Interviewer: This site, on a toxin from Erwiniaceae, mixes oily side chains with acidic ones, so a binder must cover a greasy surface without stranding the charges beside it.

The target sequence is: MPTSAIGQGQEVLRCLPPESHWRILLVYLLEKHFGLELNDTPFCSESVILQHIEAGITLADAINFNIEKYELVRVDISSKAYSESEIFLTAADILKASRATGLTQRNLS

The starting 70-residue minibinder is: KRKLSRARIRRWSSYIYRIMIAQGKSEEEFKAYAKDFFADYADEIEELIEQVAKEEKKEKAAKKAAKKKQ

Predicted structure:
Amino acid sequence: MPTSAIGQGQEVLRCLPPESHWRILLVYLLEKHFGLELNDTPFCSESVILQHIEAGITLADAINFNIEKYELVRVDISSKAYSESEIFLTAADILKASRATGLTQRNLS
Amino acid sequence: KRKLSRARIRRWSSYIYRIMIAQGKSEEEFKAYAKDFFADYADEIEELIEQVAKEEKKEKAAKKAAKKKQ
């Protein structure tokens, strides 16, 4: 029984600490949806990222609160006619970012 | 300015609570900040903010106790 096909691809995620995972996604999401750099936000500080992780706050909530607090404007939809409900990021947006940055590219059942 | 749903206000209050407590702020400071942050929605906010503070405090204490046993 030599080929059980188990164990492939499982080690990739252990190479990134959680705050690096957040930083990669934040850089992608902020640029893609708002045209912002990490340094334009409180998340440029690693301690801020760690506070969110330790508090059990999801990445989507962290970004969406900042959209609300700072009245961020989406650059990836028409800002002239966008719906107010469309400016918040969803879990699907986070998942797409994970795939685009290579953090969750595996075909998992 | 967009109108926030009750569920969204609760979600943001929970976020604010967790961050402010992690920064060493008091529950009184949280309540004052949240009331100011949601001032445009004040008609129904005080009860929600109080409820969120109670729920988060209970949950944090439960998680801390469970973590210490490991």
């Amino acid at each position: 029984m030599p080929t059980s096909a188990i164990g492939q691809g499982q080690e990739v995620l252990r190479c990134l600490p959680p705050e690096s995972h957040w930083r990669i996604l934040l850089v992608y999401l902020l640029e893609k949806h708002f045209g912002l750099e990490l340094n334009d936000t409180p998340f440029c500080s690693e301690s801020v990222i760690l506070q969110h992780i330790e508090a059990g706050i999801t990445l989507a909530d962290a970004i969406n609160f900042n959209i609300e607090k700072y009245e961020l404007v989406r650059v990836d939809i028409s800002s002239k006619a966008y719906s107010e409900s469309e400016i918040f990021l969803t879990a699907a947006d986070i998942l797409k970012a994970s795939r685009a940055t290579g953090l969750t590219q595996r075909n998992l059942s | 300015k967009r109108k926030l749903s009750r569920a969204r206000i609760r979600r943001w209050s929970s976020y604010i609570y967790r961050i402010m407590i992690a920064q060493g702020k008091s529950e009184e400071e949280f309540k004052a900040y949240a009331k100011d942050f949601f001032a445009d929605y004040a008609d129904e906010i005080e009860e929600l903010i109080e409820q969120v503070a109670k729920e988060e405090k209970k949950e944090k204490a439960a998680k801390k106790a469970a973590k210490k046993k490991q």

How do they meet?

Designer: Every structure and outcome here is computed, with no binder made or assayed. The binder's first helix lays Trp12, Tyr15, Ile16 and Ile19 across a target surface that includes His52, Ile57, Phe65 and Phe88.

Interviewer: What happens with histidine in place of the binder's Leu4 and glutamate in place of Arg8?

Designer: Predicted affinity decreases. Leu4 originally rests on target Glu68, and Arg8 on target Phe88, but the variant has no reliable placement. Another acid may be unwelcome here, though the swaps cannot be separated.

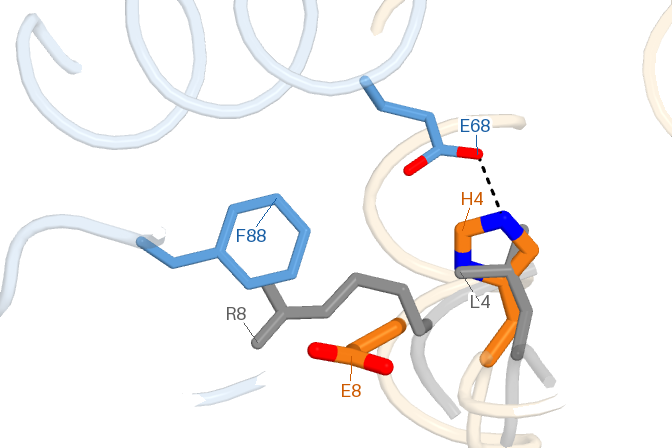
Histidine in place of Leu4 and glutamate in place of Arg8, with old side chains gray, new ones orange, and target Glu68 and Phe88 blue. Throughout, dashed lines are the polar contacts of just the one model drawn; the text follows the consensus of the predictions, so the two can differ.

Interviewer: And arginine in place of Tyr15, with valine in place of Ile19?

Designer: That is a far poorer predicted binder, with an uncertain pose. Tyr15 normally hydrogen-bonds to target His52 and lies against Ile57, Ala62 and Phe65, while Ile19 shares target His52 and Ile57. Adding charge and removing bulk probably spoil that fit.

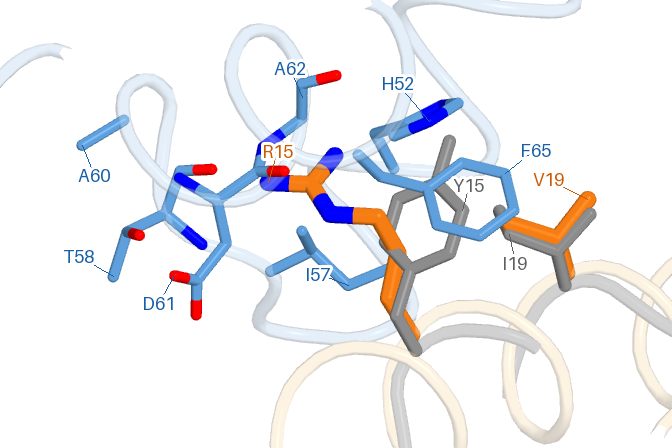
Arginine in place of Tyr15 and valine in place of Ile19, overlaid on the earlier pose near target His52, Ile57 and Phe65.

Interviewer: What about glutamate in place of Arg8 and proline in place of Tyr15?

Designer: Predicted affinity is much lower, and no dependable pose emerges. Proline lacks tyrosine's aromatic ring and hydroxyl and tends to break helices, although the glutamate may contribute.

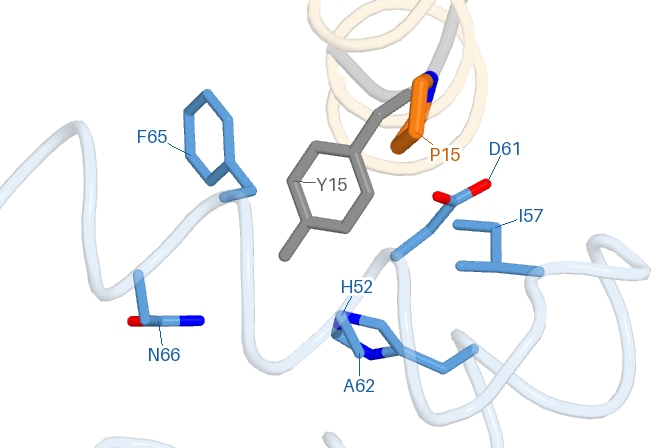
Proline in place of Tyr15, overlaid on the earlier pose near target His52 and Phe65.

Interviewer: Lysine in place of Ile19, alone?

Designer: It is predicted to destabilize the complex severely, leaving its arrangement unclear. The likely cost is putting a charge where isoleucine covers target His52 and Ile57.

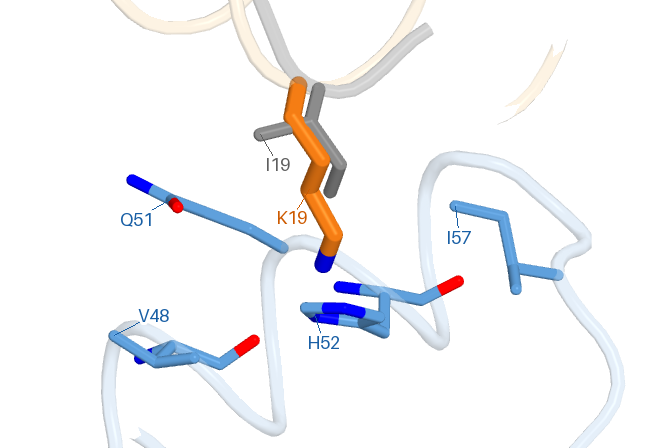
Lysine in place of Ile19, overlaid on the earlier pose near target His52 and Ile57.

Interviewer: Take phenylalanine in place of Arg8 and histidine in place of Tyr15.

Designer: Predicted affinity decreases sharply, with no trustworthy pose. Histidine, smaller and more polar, may fill tyrosine's space poorly, but the residue facing target Phe88 changes too.

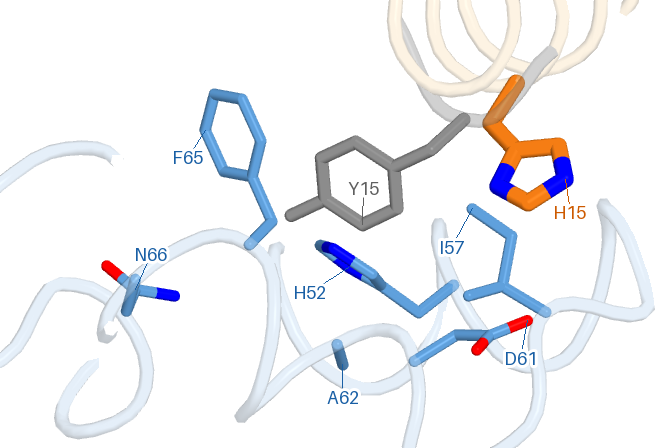
Histidine in place of Tyr15, near target His52, Ile57 and Phe65.

Interviewer: How about arginine in place of Lys1, methionine in place of Trp12 and leucine in place of Ile19?

Designer: Predicted affinity increases, so this replaces the starting design as the incumbent, the best so far. Met12 keeps target Glu68 and Phe88 but gives up Asn64 and Phe65. Leu19 adds target Gln51, and position 1 still has no steady partner. Elsewhere, binder Arg2 reaches target Glu71 and Leu72, and binder Leu4 reaches target Phe88. The binder may settle differently, but no single swap can take the credit.

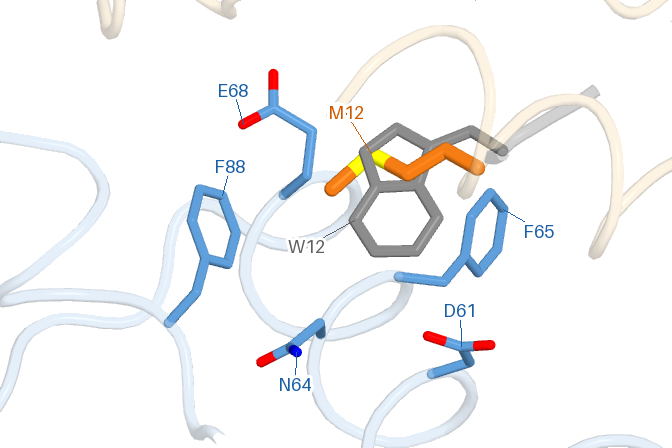
Methionine in place of Trp12, near target Phe65, Glu68 and Phe88.

Interviewer: On that incumbent, glutamate in place of Arg18?

Designer: Predicted affinity is lower. Glutamate still touches target Ile57 but loses arginine's hydrogen bond to the target backbone at Gly56, plausibly because it cannot donate one.

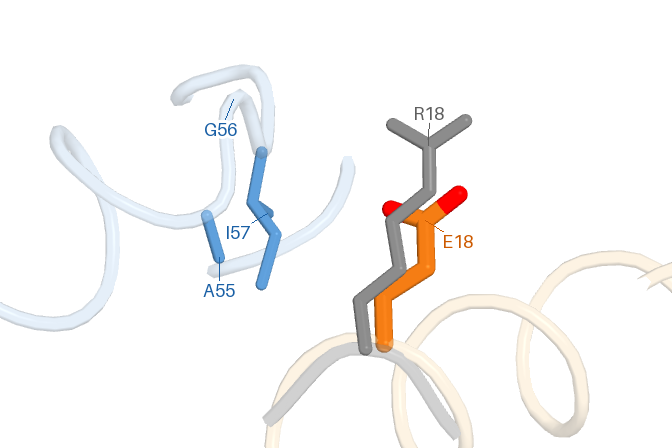
Glutamate in place of Arg18, near target Gly56 and Ile57.

Interviewer: Phenylalanine in place of Arg2, tryptophan in place of Ile16 and isoleucine in place of Arg18?

Designer: The combination is predicted to be very damaging, and its pose is unresolved. Both arginines hydrogen-bond to target backbone, which their replacements' side chains cannot do, and tryptophan may crowd target Phe65. Which matters most is unclear.

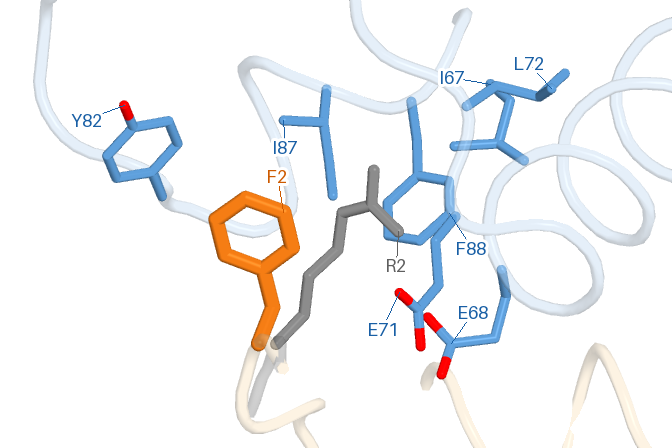
Phenylalanine in place of Arg2, near target Ile67, Glu71, Leu72 and Ile87.

Interviewer: What of methionine in place of Arg11 and alanine in place of Met12?

Designer: Predicted affinity is far lower, with no reliable placement. The pair removes the charge that bridges to target Asp61 and most of the side chain covering target Glu68 and Phe88. Either loss could matter.

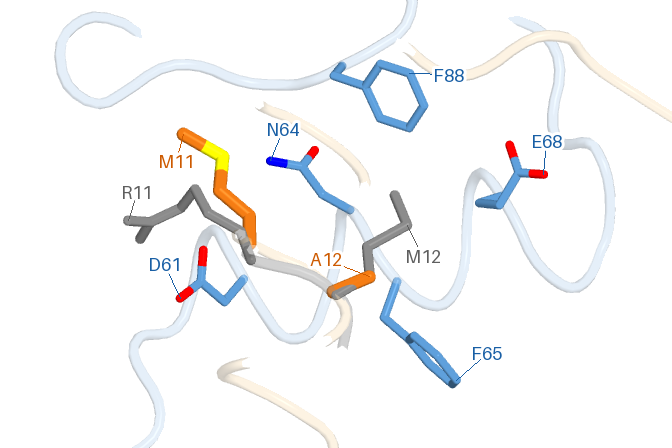
Methionine in place of Arg11 and alanine in place of Met12, near target Asp61, Glu68 and Phe88.

Interviewer: And just lysine in place of Arg2?

Designer: It makes a much poorer predicted binder. Arginine hydrogen-bonds to the backbone of target Ile67 and Leu72 and lies against Glu71 and Ile87. Lysine makes only a salt bridge to target Glu71, suggesting that charge alone is insufficient.

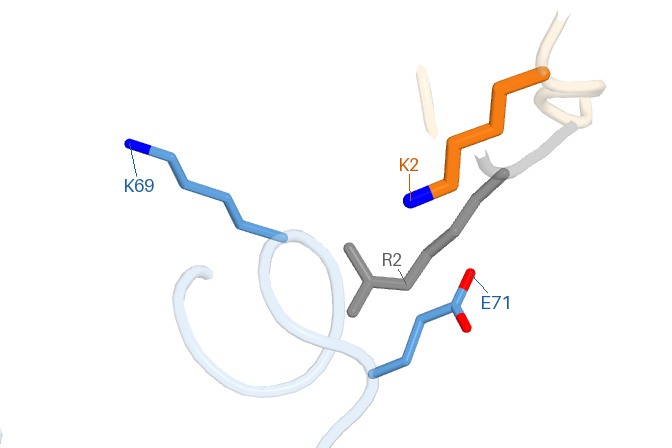
Lysine in place of Arg2, near target Lys69 and Glu71, with the old binder overlaid on the new pose.

Interviewer: Consider valine in place of Ser5, isoleucine in place of Leu19 and methionine in place of Phe37.

Designer: They are predicted to destabilize the complex greatly, and the pose is doubtful. Valine lacks the hydroxyl that Ser5 offers target Glu84, and methionine lacks the ring resting on target Phe65, Glu68 and Lys69. Isoleucine fits the starting design, so it seems a less likely cause.

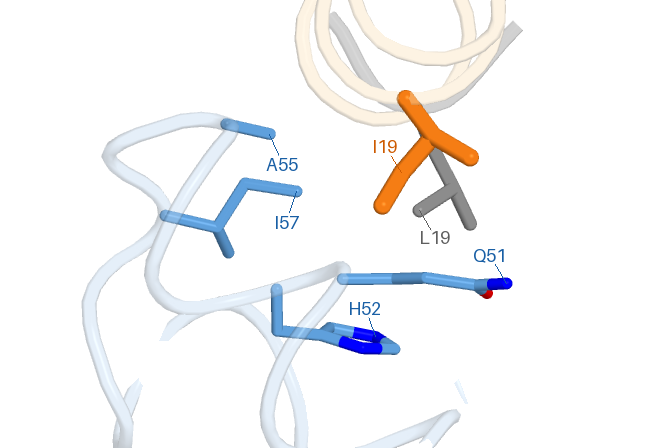
Isoleucine in place of Leu19, near target Gln51, His52 and Ile57.

Interviewer: Arginine in place of Lys3, isoleucine in place of Leu4 and lysine in place of Arg11?

Designer: Predicted affinity decreases steeply. Position 3 still grazes target Glu84, and Lys11 keeps the bridge to target Asp61. Ile4, however, loses target Phe88 and only brushes Glu68. Binder Arg8 loses its bridge to target Glu84, while Met12 shifts from target Phe88 to Phe65. Isoleucine's different branching may unseat this end, though that swap is not isolated.

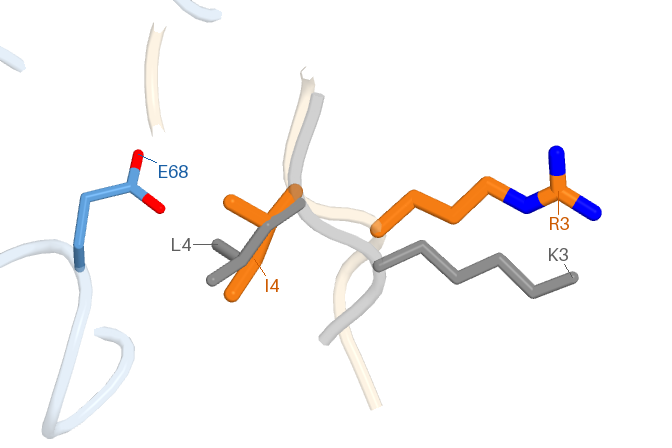
Isoleucine in place of Leu4 and arginine in place of Lys3, with target Glu68 and the old binder overlaid on the new pose.

Interviewer: How about threonine in place of Lys3, lysine in place of Leu4 and serine in place of Leu19?

Designer: This is predicted to be highly damaging, with no settled pose. Both leucines turn polar, probably weakening the hydrophobic cover over target Phe88 and Ile57.

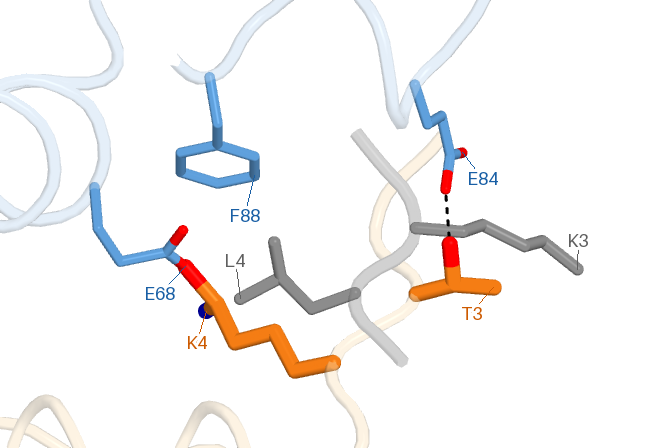
Lysine in place of Leu4 and threonine in place of Lys3, near target Glu68, Glu84 and Phe88.

Interviewer: Phenylalanine in place of Ser5 and tryptophan in place of Phe37?

Designer: Predicted affinity is much lower, and the new contacts are uncertain. Losing serine's side-chain hydrogen bond to target Glu84 could explain it, as could crowding near target Phe65.

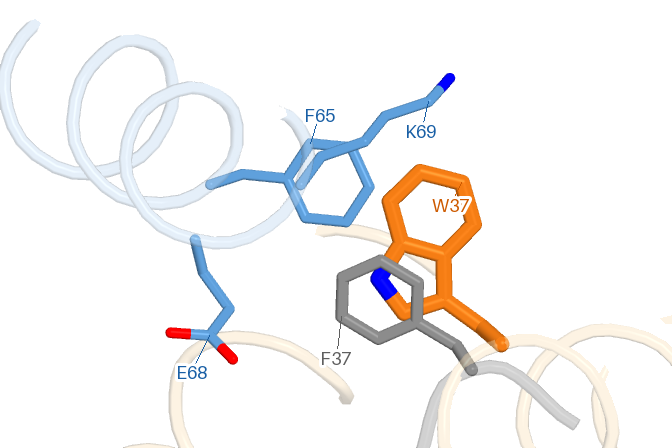
Tryptophan in place of Phe37, overlaid on the earlier pose near target Phe65, Glu68 and Lys69.

Interviewer: Methionine in place of Arg8 and proline in place of Ala42?

Designer: The pair is predicted to be advantageous, and the variant becomes the incumbent. Met8 lies against target Glu84 and Phe88 as arginine does, but without the salt bridge. Position 42, in the third helix, has no steady target contact either way. The contacts do not explain the gain.

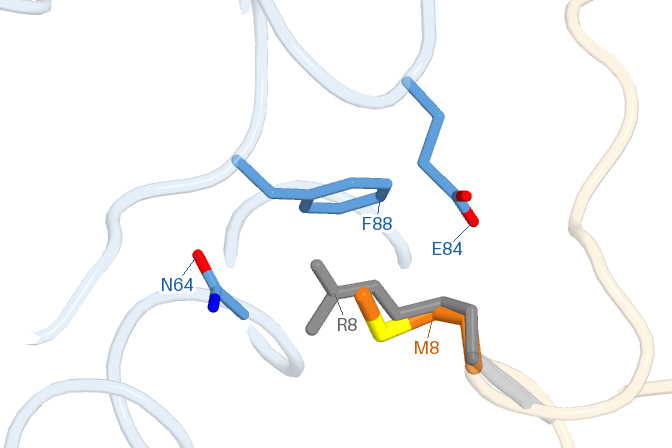
Methionine in place of Arg8, near target Glu84 and Phe88.

Interviewer: From there, phenylalanine in place of Arg2 on its own?

Designer: Predicted affinity is higher, giving a new incumbent. Arginine here bonds to the backbone of target Ile67, bridges to Glu68 and touches Ile87. Phenylalanine instead nestles among target Tyr82, Ser83, Glu84, Ile87 and Phe88, while binder Arg1 takes over the bridge to target Glu68 and touches Glu71. Burying the ring probably helps. The same swap appears in an earlier losing trio, so a group's result need not apply to each member.

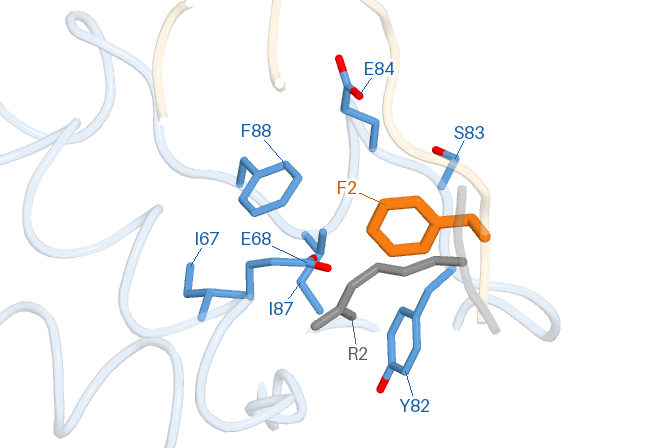
Phenylalanine in place of Arg2, near target Tyr82, Ile87 and Phe88.

Interviewer: And methionine in place of Ile16, with tyrosine in place of Ala22?

Designer: They are predicted to be tolerated, with little net change, so the incumbent stays. Met16 keeps target Phe65. Where alanine merely grazes target Ala55, tyrosine meets Gln51, Glu54 and Ala55, hydrogen-bonding to Glu54. Binder Met12 gains target Phe65, but Arg1 loses target Glu71. Extra contact need not raise predicted affinity.

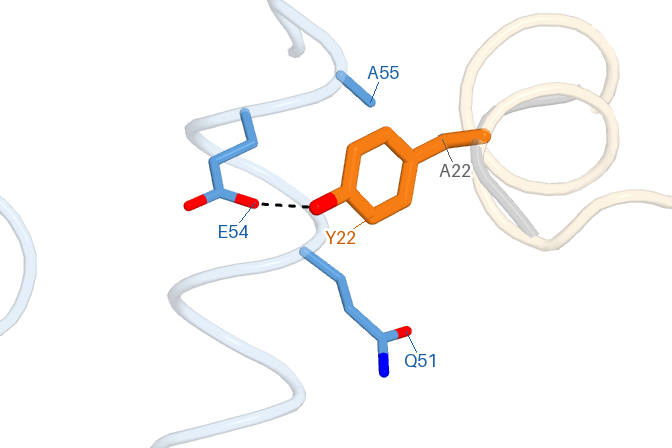
Tyrosine in place of Ala22, near target Gln51, Glu54 and Ala55.

Interviewer: Which design is best overall?

Designer: The incumbent, carrying Arg1, Phe2, Met8, Met12, Leu19 and Pro42. It is a far better predicted binder than the start, with a confidently modelled interface.

Its sequence is: RFKLSRAMIRRMSSYIYRLMIAQGKSEEEFKAYAKDFFADYPDEIEELIEQVAKEEKKEKAAKKAAKKKQ

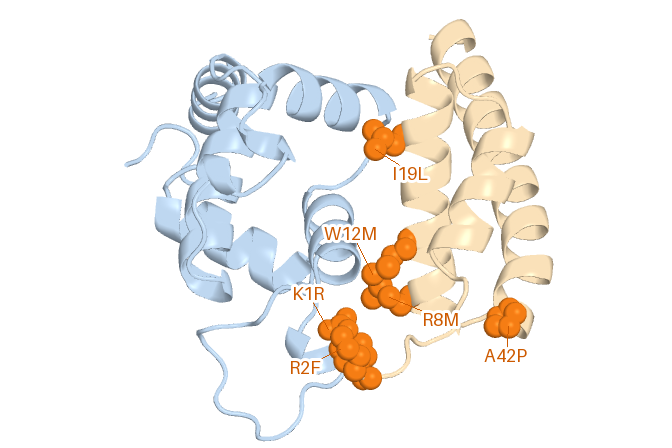
The final complex, with the target pale blue, the binder pale orange and side chains that differ from the start as orange spheres.

Interviewer: So what does this target want from a binder?

Designer: The predictions favor hydrophobic cover edged with specific polar bonds. Around target Phe88, that means an aromatic ring at binder position 2, leucine at 4 and methionines at 8 and 12. Across target His52, Ile57 and Phe65, it means binder Tyr15, a medium-sized nonpolar residue at 16, Leu19 and Phe37. At the edges, binder Arg1 and Arg11 pair with target Glu68 and Asp61, while binder Ser5, Arg18 and Gln23 hydrogen-bond to target Glu84, the Gly56 backbone and Gln51.

Single swaps argue against lysine at binder position 2 or 19 and glutamate at 18. Grouped swaps argue, less firmly, against replacing Leu4, Ser5 or Tyr15, shrinking position 12 to alanine, or putting tryptophan at 16 or 37.